User: The target is the DUF1492 domain-containing protein from Lachnospiraceae, and the binder is a minibinder of 82 residues.
Target sequence: MDKNQIKQWLLRYRDGKKDVRRLEEELEELDEMQKNVRGVRYSDMPRGGRKKTDLSDYIVEIEKTQEKICAARYQRIKVFQEVKEAIEQLPTATEREVMSYRYLRLMEWEKISGKIDIDLRQIYRIHDKALKSIEKILKVVIECHH
Starting binder sequence: DEEDALIDLLEDFVEVLVMLSKKASKGSLSKSEREDFEKIGEFGKKFYKEAKKDEDGEDDEEDYLLDKLMKALEEMEKFINR

Reply: One caution covers everything that follows: both the complexes and the verdicts on binding come out of computer models, and none of it has been measured.

User: The first trial is E to Q at position 2. Is the Q2 variant predicted to bind the target more strongly than the starting design?

Reply: E2 sits near the start of the binder's helix 1, where it lies against the target's M107 and forms salt bridges with the target's K111 and K115. No, the variant's predicted binding appears comparable, so the starting design remains the incumbent. Q2 keeps only a light touch on target K111. Glutamine is about the same size as glutamate but has no charge, so both salt bridges go. The level result suggests that they add little to the predicted affinity.

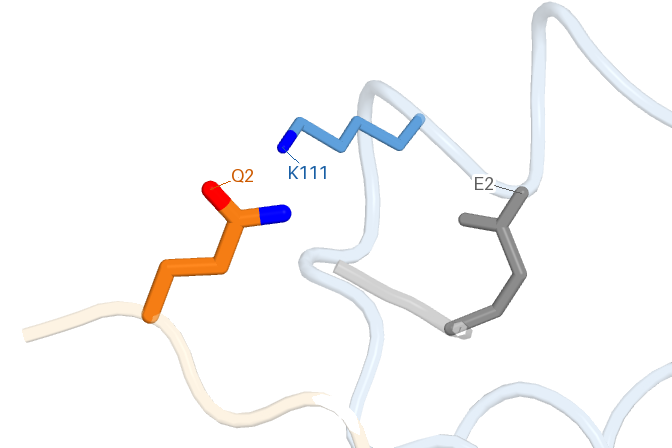
E to Q at position 2 beside target K111, with the old side chain in gray, the new one in orange and the target in blue; the old binder is laid onto the new pose. In every panel, a dashed line is a polar contact in that particular model; the text goes by what most predictions agree on, which may be fewer bonds.

User: Next come two substitutions together: E to K at position 2 and L to A at position 9. Is the pair likely to strengthen binding?

Reply: E2 has the contacts just described. L9, also on helix 1, packs on the target's Y13, I77 and F80, while its backbone hydrogen-bonds to target Y13. No, the pair probably weakens binding, and the incumbent stays. K2 only grazes target R105, and A9 keeps the backbone hydrogen bond but loses all the packing. Two things may count against the variant: a positive charge placed among the target's R105, K111 and K115, and a small side chain where a bulky greasy one had been. The trial can't say how much each contributes.

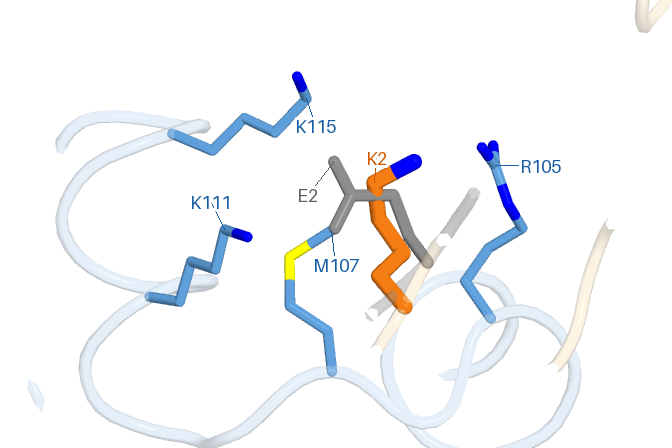
E to K at position 2, shown with target residues R105, M107, K111 and K115.

User: Now D to G at position 8. Is predicted binding to the target enhanced by the G8 variant?

Reply: D8 is on helix 1, where it packs against the target's K17 and forms a salt bridge with it. No, predicted binding is essentially unaltered, and the incumbent is kept. Glycine has no side chain to reach K17, so the salt bridge disappears, leaving faint contacts with the target's Y13, R73 and R76. The inference is that this charge pair, like those at position 2, is something the model can do without.

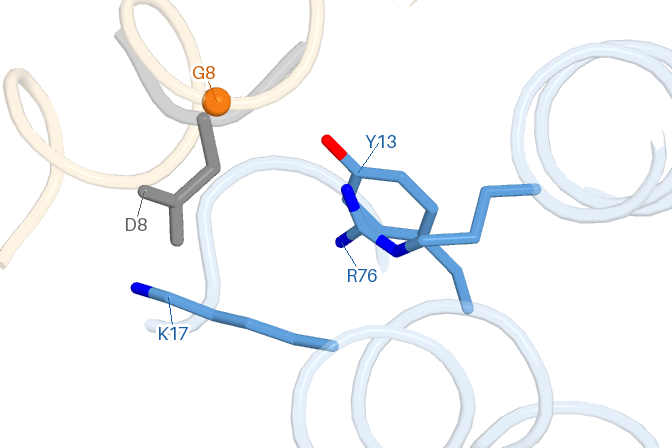
D to G at position 8, with target residues Y13, K17 and R76.

User: The next trial is L to K at position 6. Describe the change in predicted affinity.

Reply: L6 is on helix 1 and rests on the target's R105. Predicted affinity holds steady, and the incumbent is unchanged. K6 makes no lasting contact with the target, which is unsurprising for a positive side chain facing an arginine. Nearby, E2 loses its packing on target M107 and its salt bridge with K111, and A5 loses a backbone hydrogen bond to Y13. Binder M19 gains packing on target E67. Those losses look worse than the verdict, and the contacts don't explain why it comes out level.

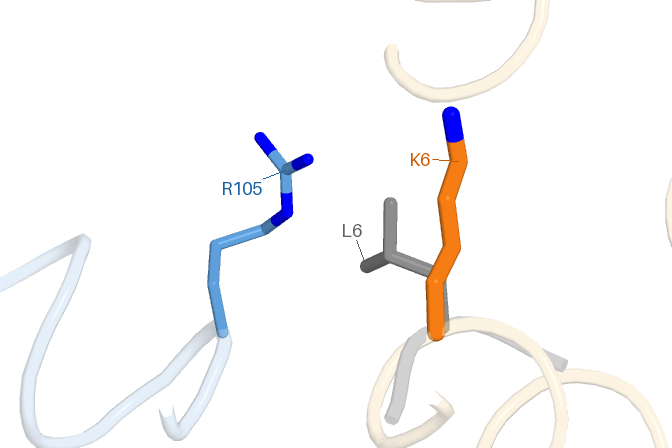
L to K at position 6, shown with target R105.

User: Two more substitutions together: F to A at position 13 and V to E at position 16. Could you give me your verdict on them: a help, a hindrance, or neither for binding the target?

Reply: Both residues are on helix 1 and face the target's greasy surface. F13 packs on target I77, and V16 packs on C70, R73, Y74 and I77. A hindrance, and a large one: the variant is predicted to bind far worse, so the incumbent stays. The model can no longer settle on a reliable placement for the binder, so there are no new contacts to interpret. A likely reason is that the pair removes an aromatic ring and puts a charge among mostly nonpolar neighbors, but the two effects can't be separated here.

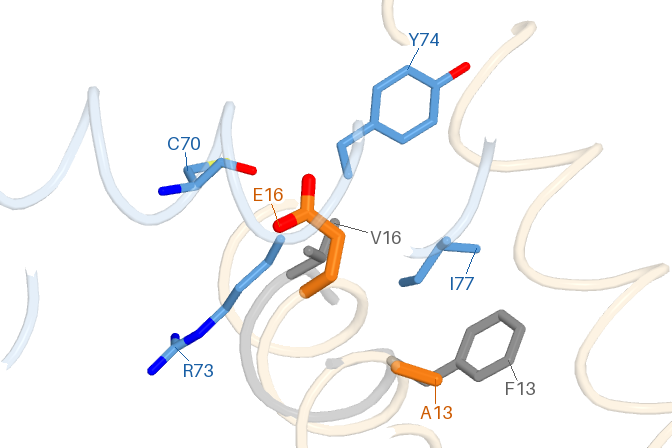
F to A at position 13 and V to E at position 16, with target residues C70, R73, Y74 and I77.

User: Back to position 2, this time E to D. How does the D2 variant stack up against the incumbent on predicted binding?

Reply: E2 still has its packing on target M107 and its salt bridges with K111 and K115. The variant is roughly level, and the incumbent is retained. Aspartate keeps the negative charge on a shorter side chain, and D2 holds no steady contact with the target. The neighboring D4 now forms a salt bridge with target R105, which may make up for some of the loss. As with Q2, giving up the original contacts at this position has little predicted cost.

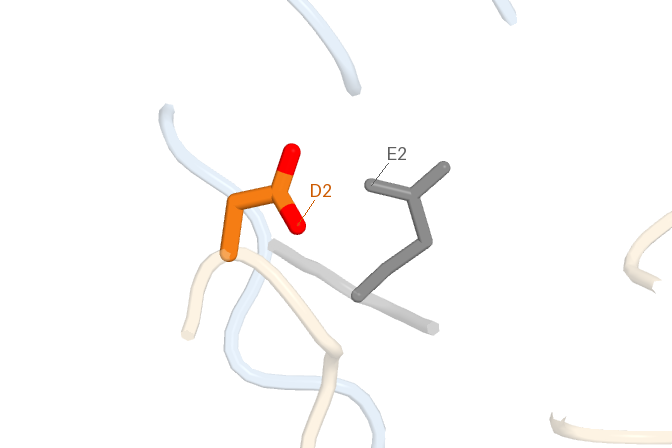
E to D at position 2, with the old binder laid onto the new pose; no target residue is close enough to be drawn.

User: Now to helix 2, with K to F at position 39. Is the F39 variant predicted to bind the target more strongly?

Reply: K39 makes no steady contact with the target. Yes, it appears to bind more strongly, and this variant becomes the incumbent, carrying F39 forward. The new ring packs on the target's Y74, K78 and Q81, and binder F47 now packs on target F80. There are small debits: L9 loses its backbone hydrogen bond to Y13, and binder E50 comes near target E88, which has the same charge. Since this is a single substitution, the gain can be credited to it. The probable reason is that a large aromatic side chain adds nonpolar contact where the lysine had none.

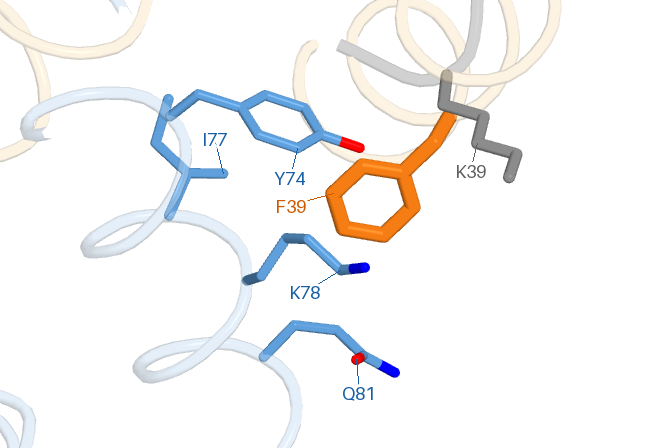
K to F at position 39, with target residues Y74, I77, K78 and Q81.

User: With F39 in place, the next trial is E to Q at position 3. Is it likely to strengthen binding?

Reply: E3, on helix 1, only brushes the target's R105. No, the change is probably neutral, and the F39 design remains the incumbent. Q3 has no lasting contact with the target, while the neighboring E2 moves onto R105 and forms a salt bridge with K115. So little was touching at position 3 that removing its charge would be expected to matter little.

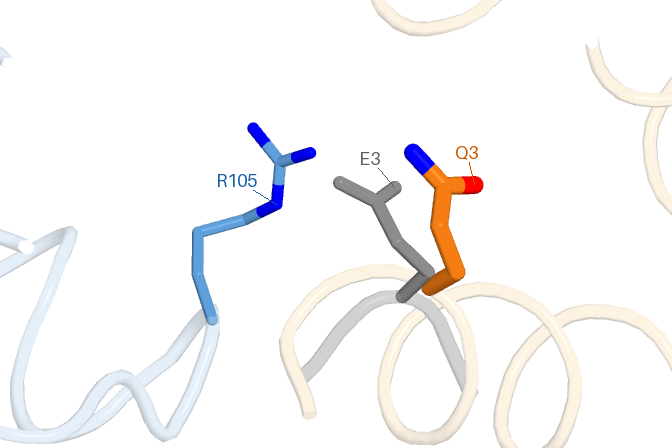
E to Q at position 3, near target R105.

User: Two substitutions on helix 2: F to Y at position 43 and E to D at position 50. Is predicted binding enhanced by this variant?

Reply: F43 packs on the target's I77, F80, Q81 and K84. E50 forms a salt bridge with target K84 but also lies near E88. No, predicted binding is essentially unaltered, and the incumbent stays. Y43 still packs on I77, F80 and Q81. D50, one carbon shorter, has no steady contact, so both the salt bridge and the nearby like charge are gone. Binder F47 also loses its packing on F80. Tyrosine keeps the aromatic ring, which probably explains why most of the contact at position 43 survives.

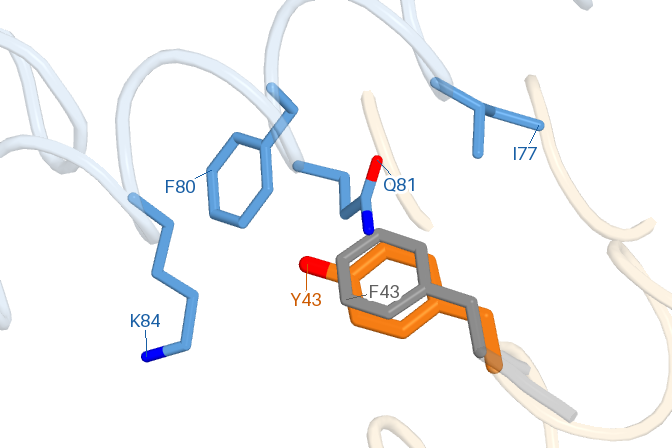
F to Y at position 43, with target residues I77, F80, Q81 and K84.

User: Next, E to W at position 2 together with I to Y at position 40. Describe the change in predicted affinity.

Reply: In this incumbent, E2 packs on the target's M107 and K111 and forms a salt bridge with K111. I40, on helix 2, packs on target Y74 and I77. Predicted affinity falls a long way, and the incumbent is kept. W2 packs on target R105 instead, without the salt bridge, while Y40 touches the same two residues as I40 did. The contacts don't account for so large a drop. Losing the salt bridge is a poor explanation, because Q2 and D2 lost theirs and stayed level. The bulk of either new side chain may be at fault, but the trial can't show which.

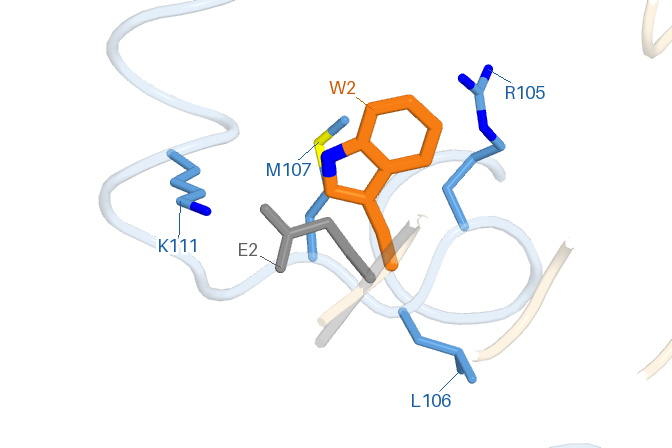
E to W at position 2, with target residues R105, L106, M107 and K111.

User: Now M to Y at position 19 along with D to A at position 36. Could you give me your verdict: a help, a hindrance, or neither?

Reply: M19, on helix 1, packs on the target's C70. D36, on helix 2, packs on target Y74 and hydrogen-bonds to it. A help: the variant is predicted to bind better, and it becomes the incumbent with Y19, A36 and F39. Y19 packs on both Q66 and C70, and A36 still packs on Y74 but without the hydrogen bond. Elsewhere, V16 loses I77, F47 loses F80, and binder E33 sits near target E67, another negative charge. The wider contact of the larger, aromatic Y19 is a plausible source of the gain, though the pair was tried only together and A36 may contribute too.

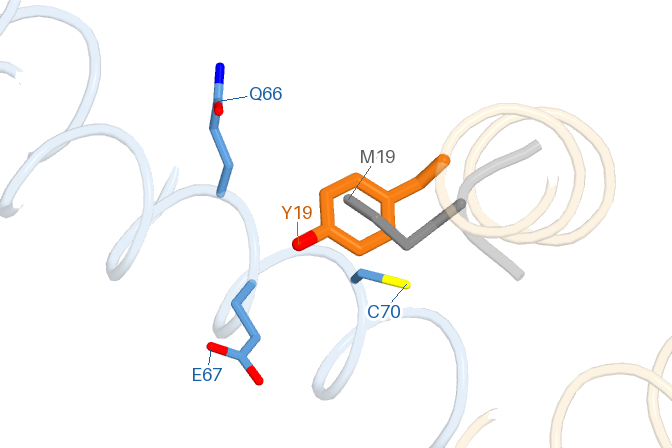
M to Y at position 19, with target residues Q66, E67 and C70.

User: The next pair is K to E at position 46 and I to L at position 80. How does this variant stack up against the new incumbent?

Reply: K46 is on helix 2 and I80 on helix 3, and neither has a steady contact with the target. The variant is roughly level in predicted binding, so the incumbent stays. E46 and L80 don't reach the target either. With no contact before or after, even reversing the charge at position 46 leaves the interface much as it was.

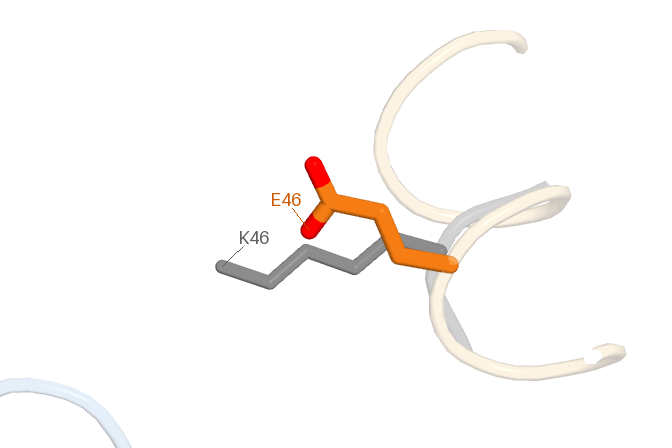
K to E at position 46; no target residue is close enough to be drawn.

User: Then D to Q at position 12. Is the Q12 variant predicted to bind the target more strongly?

Reply: D12, on helix 1, packs on the target's R73, R76 and I77 and forms salt bridges with both arginines. No, it appears comparable, and the incumbent is kept. Q12 still packs on R73 and I77 and hydrogen-bonds to R73. Binder D8 leaves K17 and forms a salt bridge with R76. A polar side chain of similar reach, with a neighboring acid taking over one arginine, may be enough to offset the lost charge.

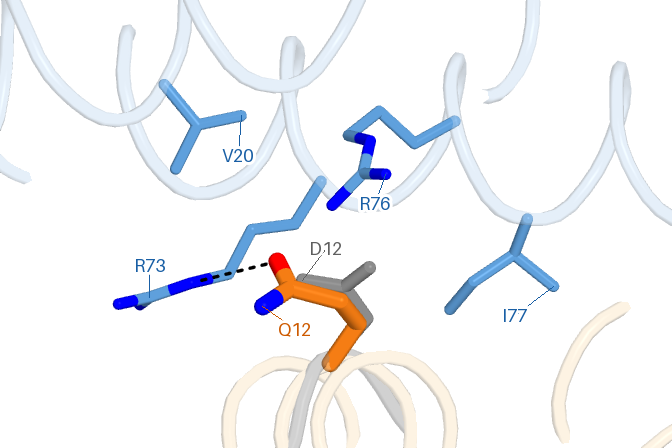
D to Q at position 12, with target residues V20, R73, R76 and I77.

User: Two small changes on helix 1: A to G at position 5 and V to I at position 16. Is the pair likely to strengthen binding?

Reply: A5 packs on the target's R105 and L106, and its backbone hydrogen-bonds to Y13. V16 packs on target C70, R73 and Y74. No, the pair is probably neutral, and the incumbent stays. G5 keeps the backbone bond to Y13 and gains one with the backbone of R105. The slightly larger I16 keeps V16's contacts and adds I77. Against that, E2 no longer packs on M107. Isoleucine is as greasy as valine, so it fits the same surface, but the extra contact brings no predicted gain for the pair.

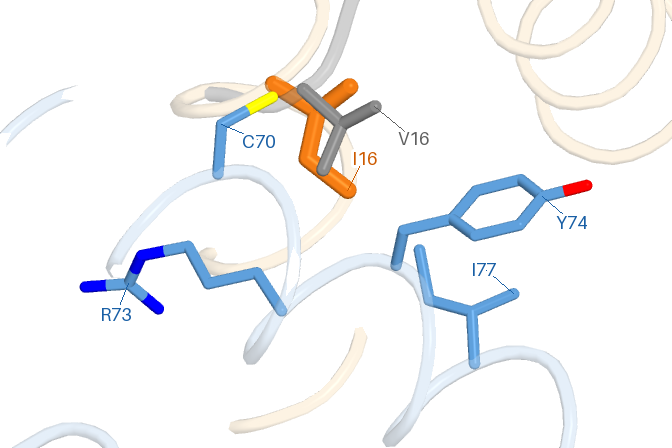
V to I at position 16, with target residues C70, R73, Y74 and I77.

User: Now D to R at position 1 with D to H at position 56. Is predicted binding enhanced?

Reply: Both residues are in loops, and neither holds a steady contact with the target. No, predicted binding is essentially unaltered, and the incumbent remains. R1 and H56 make no lasting contact either, so these changes in charge seem to fall outside the part of the binder that matters for the interface.

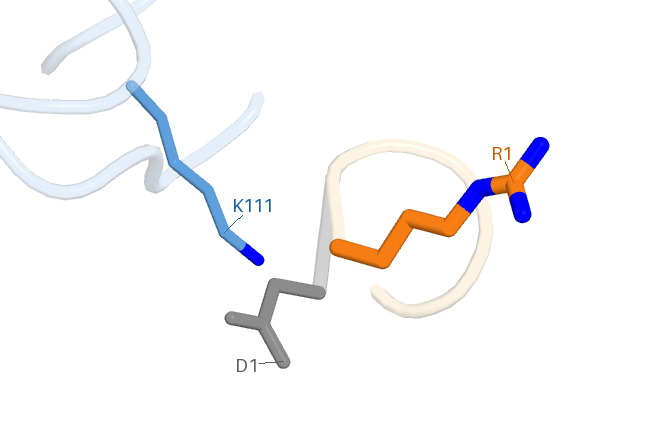
D to R at position 1, with target K111.

User: Position 56 again, this time D to V on its own. Describe the change in predicted affinity.

Reply: D56 is the same loop residue, without a steady target contact. Predicted affinity holds steady, and the incumbent is unchanged. V56 finds no partner on the target. A greasy side chain can help only if it has a surface to cover, and here it has none.

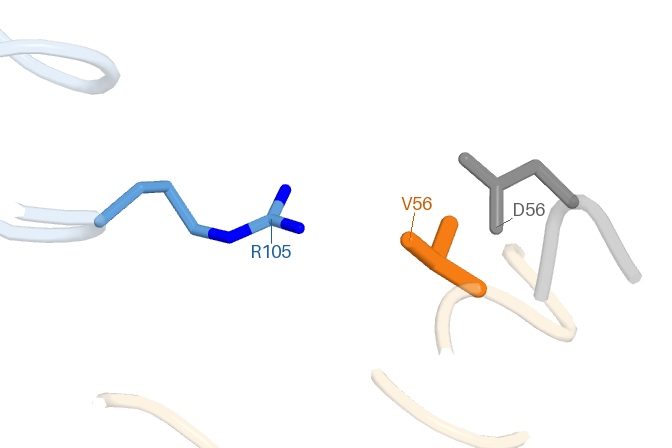
D to V at position 56, with target R105; the old binder is laid onto the new pose.

User: And E to V at position 15. Could you give me your verdict: a help, a hindrance, or neither?

Reply: E15 is on helix 1 and packs on the target's R73. Neither, really: predicted binding is about the same, and the incumbent stands. V15 still packs on R73, while L9 loses its contact with I77. The side chain's carbon atoms may be what count against R73, since removing the negative charge costs nothing noticeable.

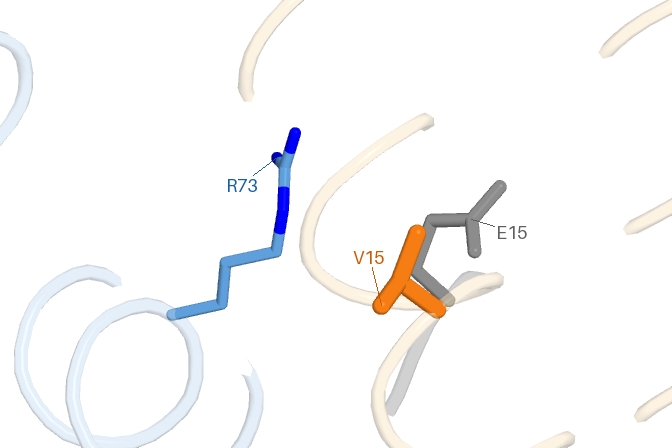
E to V at position 15, with target R73.

User: Which design is the overall best once all the trials are in?

Reply: It is the one with F39, Y19 and A36, three substitutions away from the start. It is predicted to bind far better than the starting design, and the model is confident of its interface.
Final binder sequence: DEEDALIDLLEDFVEVLVYLSKKASKGSLSKSEREAFEFIGEFGKKFYKEAKKDEDGEDDEEDYLLDKLMKALEEMEKFINR

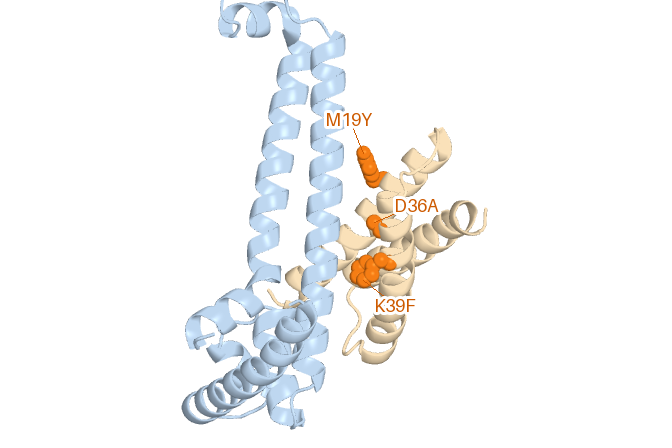
The whole final complex, with the target in pale blue, the binder in pale orange and the side chains that differ from the start as orange spheres.

User: So what does this target want from a binder?

Reply: The predictions favor two helices that lay a greasy, partly aromatic face along the target's C70, Y74, I77 and F80. On helix 1, that face is L9, F13, V16 and Y19; on helix 2, it is F39, I40 and F43. Position 39 gives the clearest lesson, because an aromatic residue there improves the prediction by itself. Tyrosine at 19 looks favorable, but it was tried only with A36. Position 16 accepts valine or isoleucine, and 43 keeps most of its contacts as phenylalanine or tyrosine.

Around this face, the target is rich in lysine and arginine, which suits the binder's acids at 2, 8, 12, 15 and 50. Yet none of them proves essential: uncharged replacements at 2, 8, 12 and 15 come out level, as does the shorter acid at 50, tried alongside Y43. Acids here are a reasonable default rather than the main source of predicted affinity.

What to avoid is less certain, because every losing trial combined two substitutions. The predictions advise against a charge at 16 together with the loss of the ring at 13, and against lysine at 2 together with the loss of bulk at 9. They also warn against pairing tryptophan at 2 with tyrosine at 40. Finally, changes at 1, 46, 56 and 80, which don't touch the target, leave predicted binding where it was, so effort is better spent on the two helix faces that do.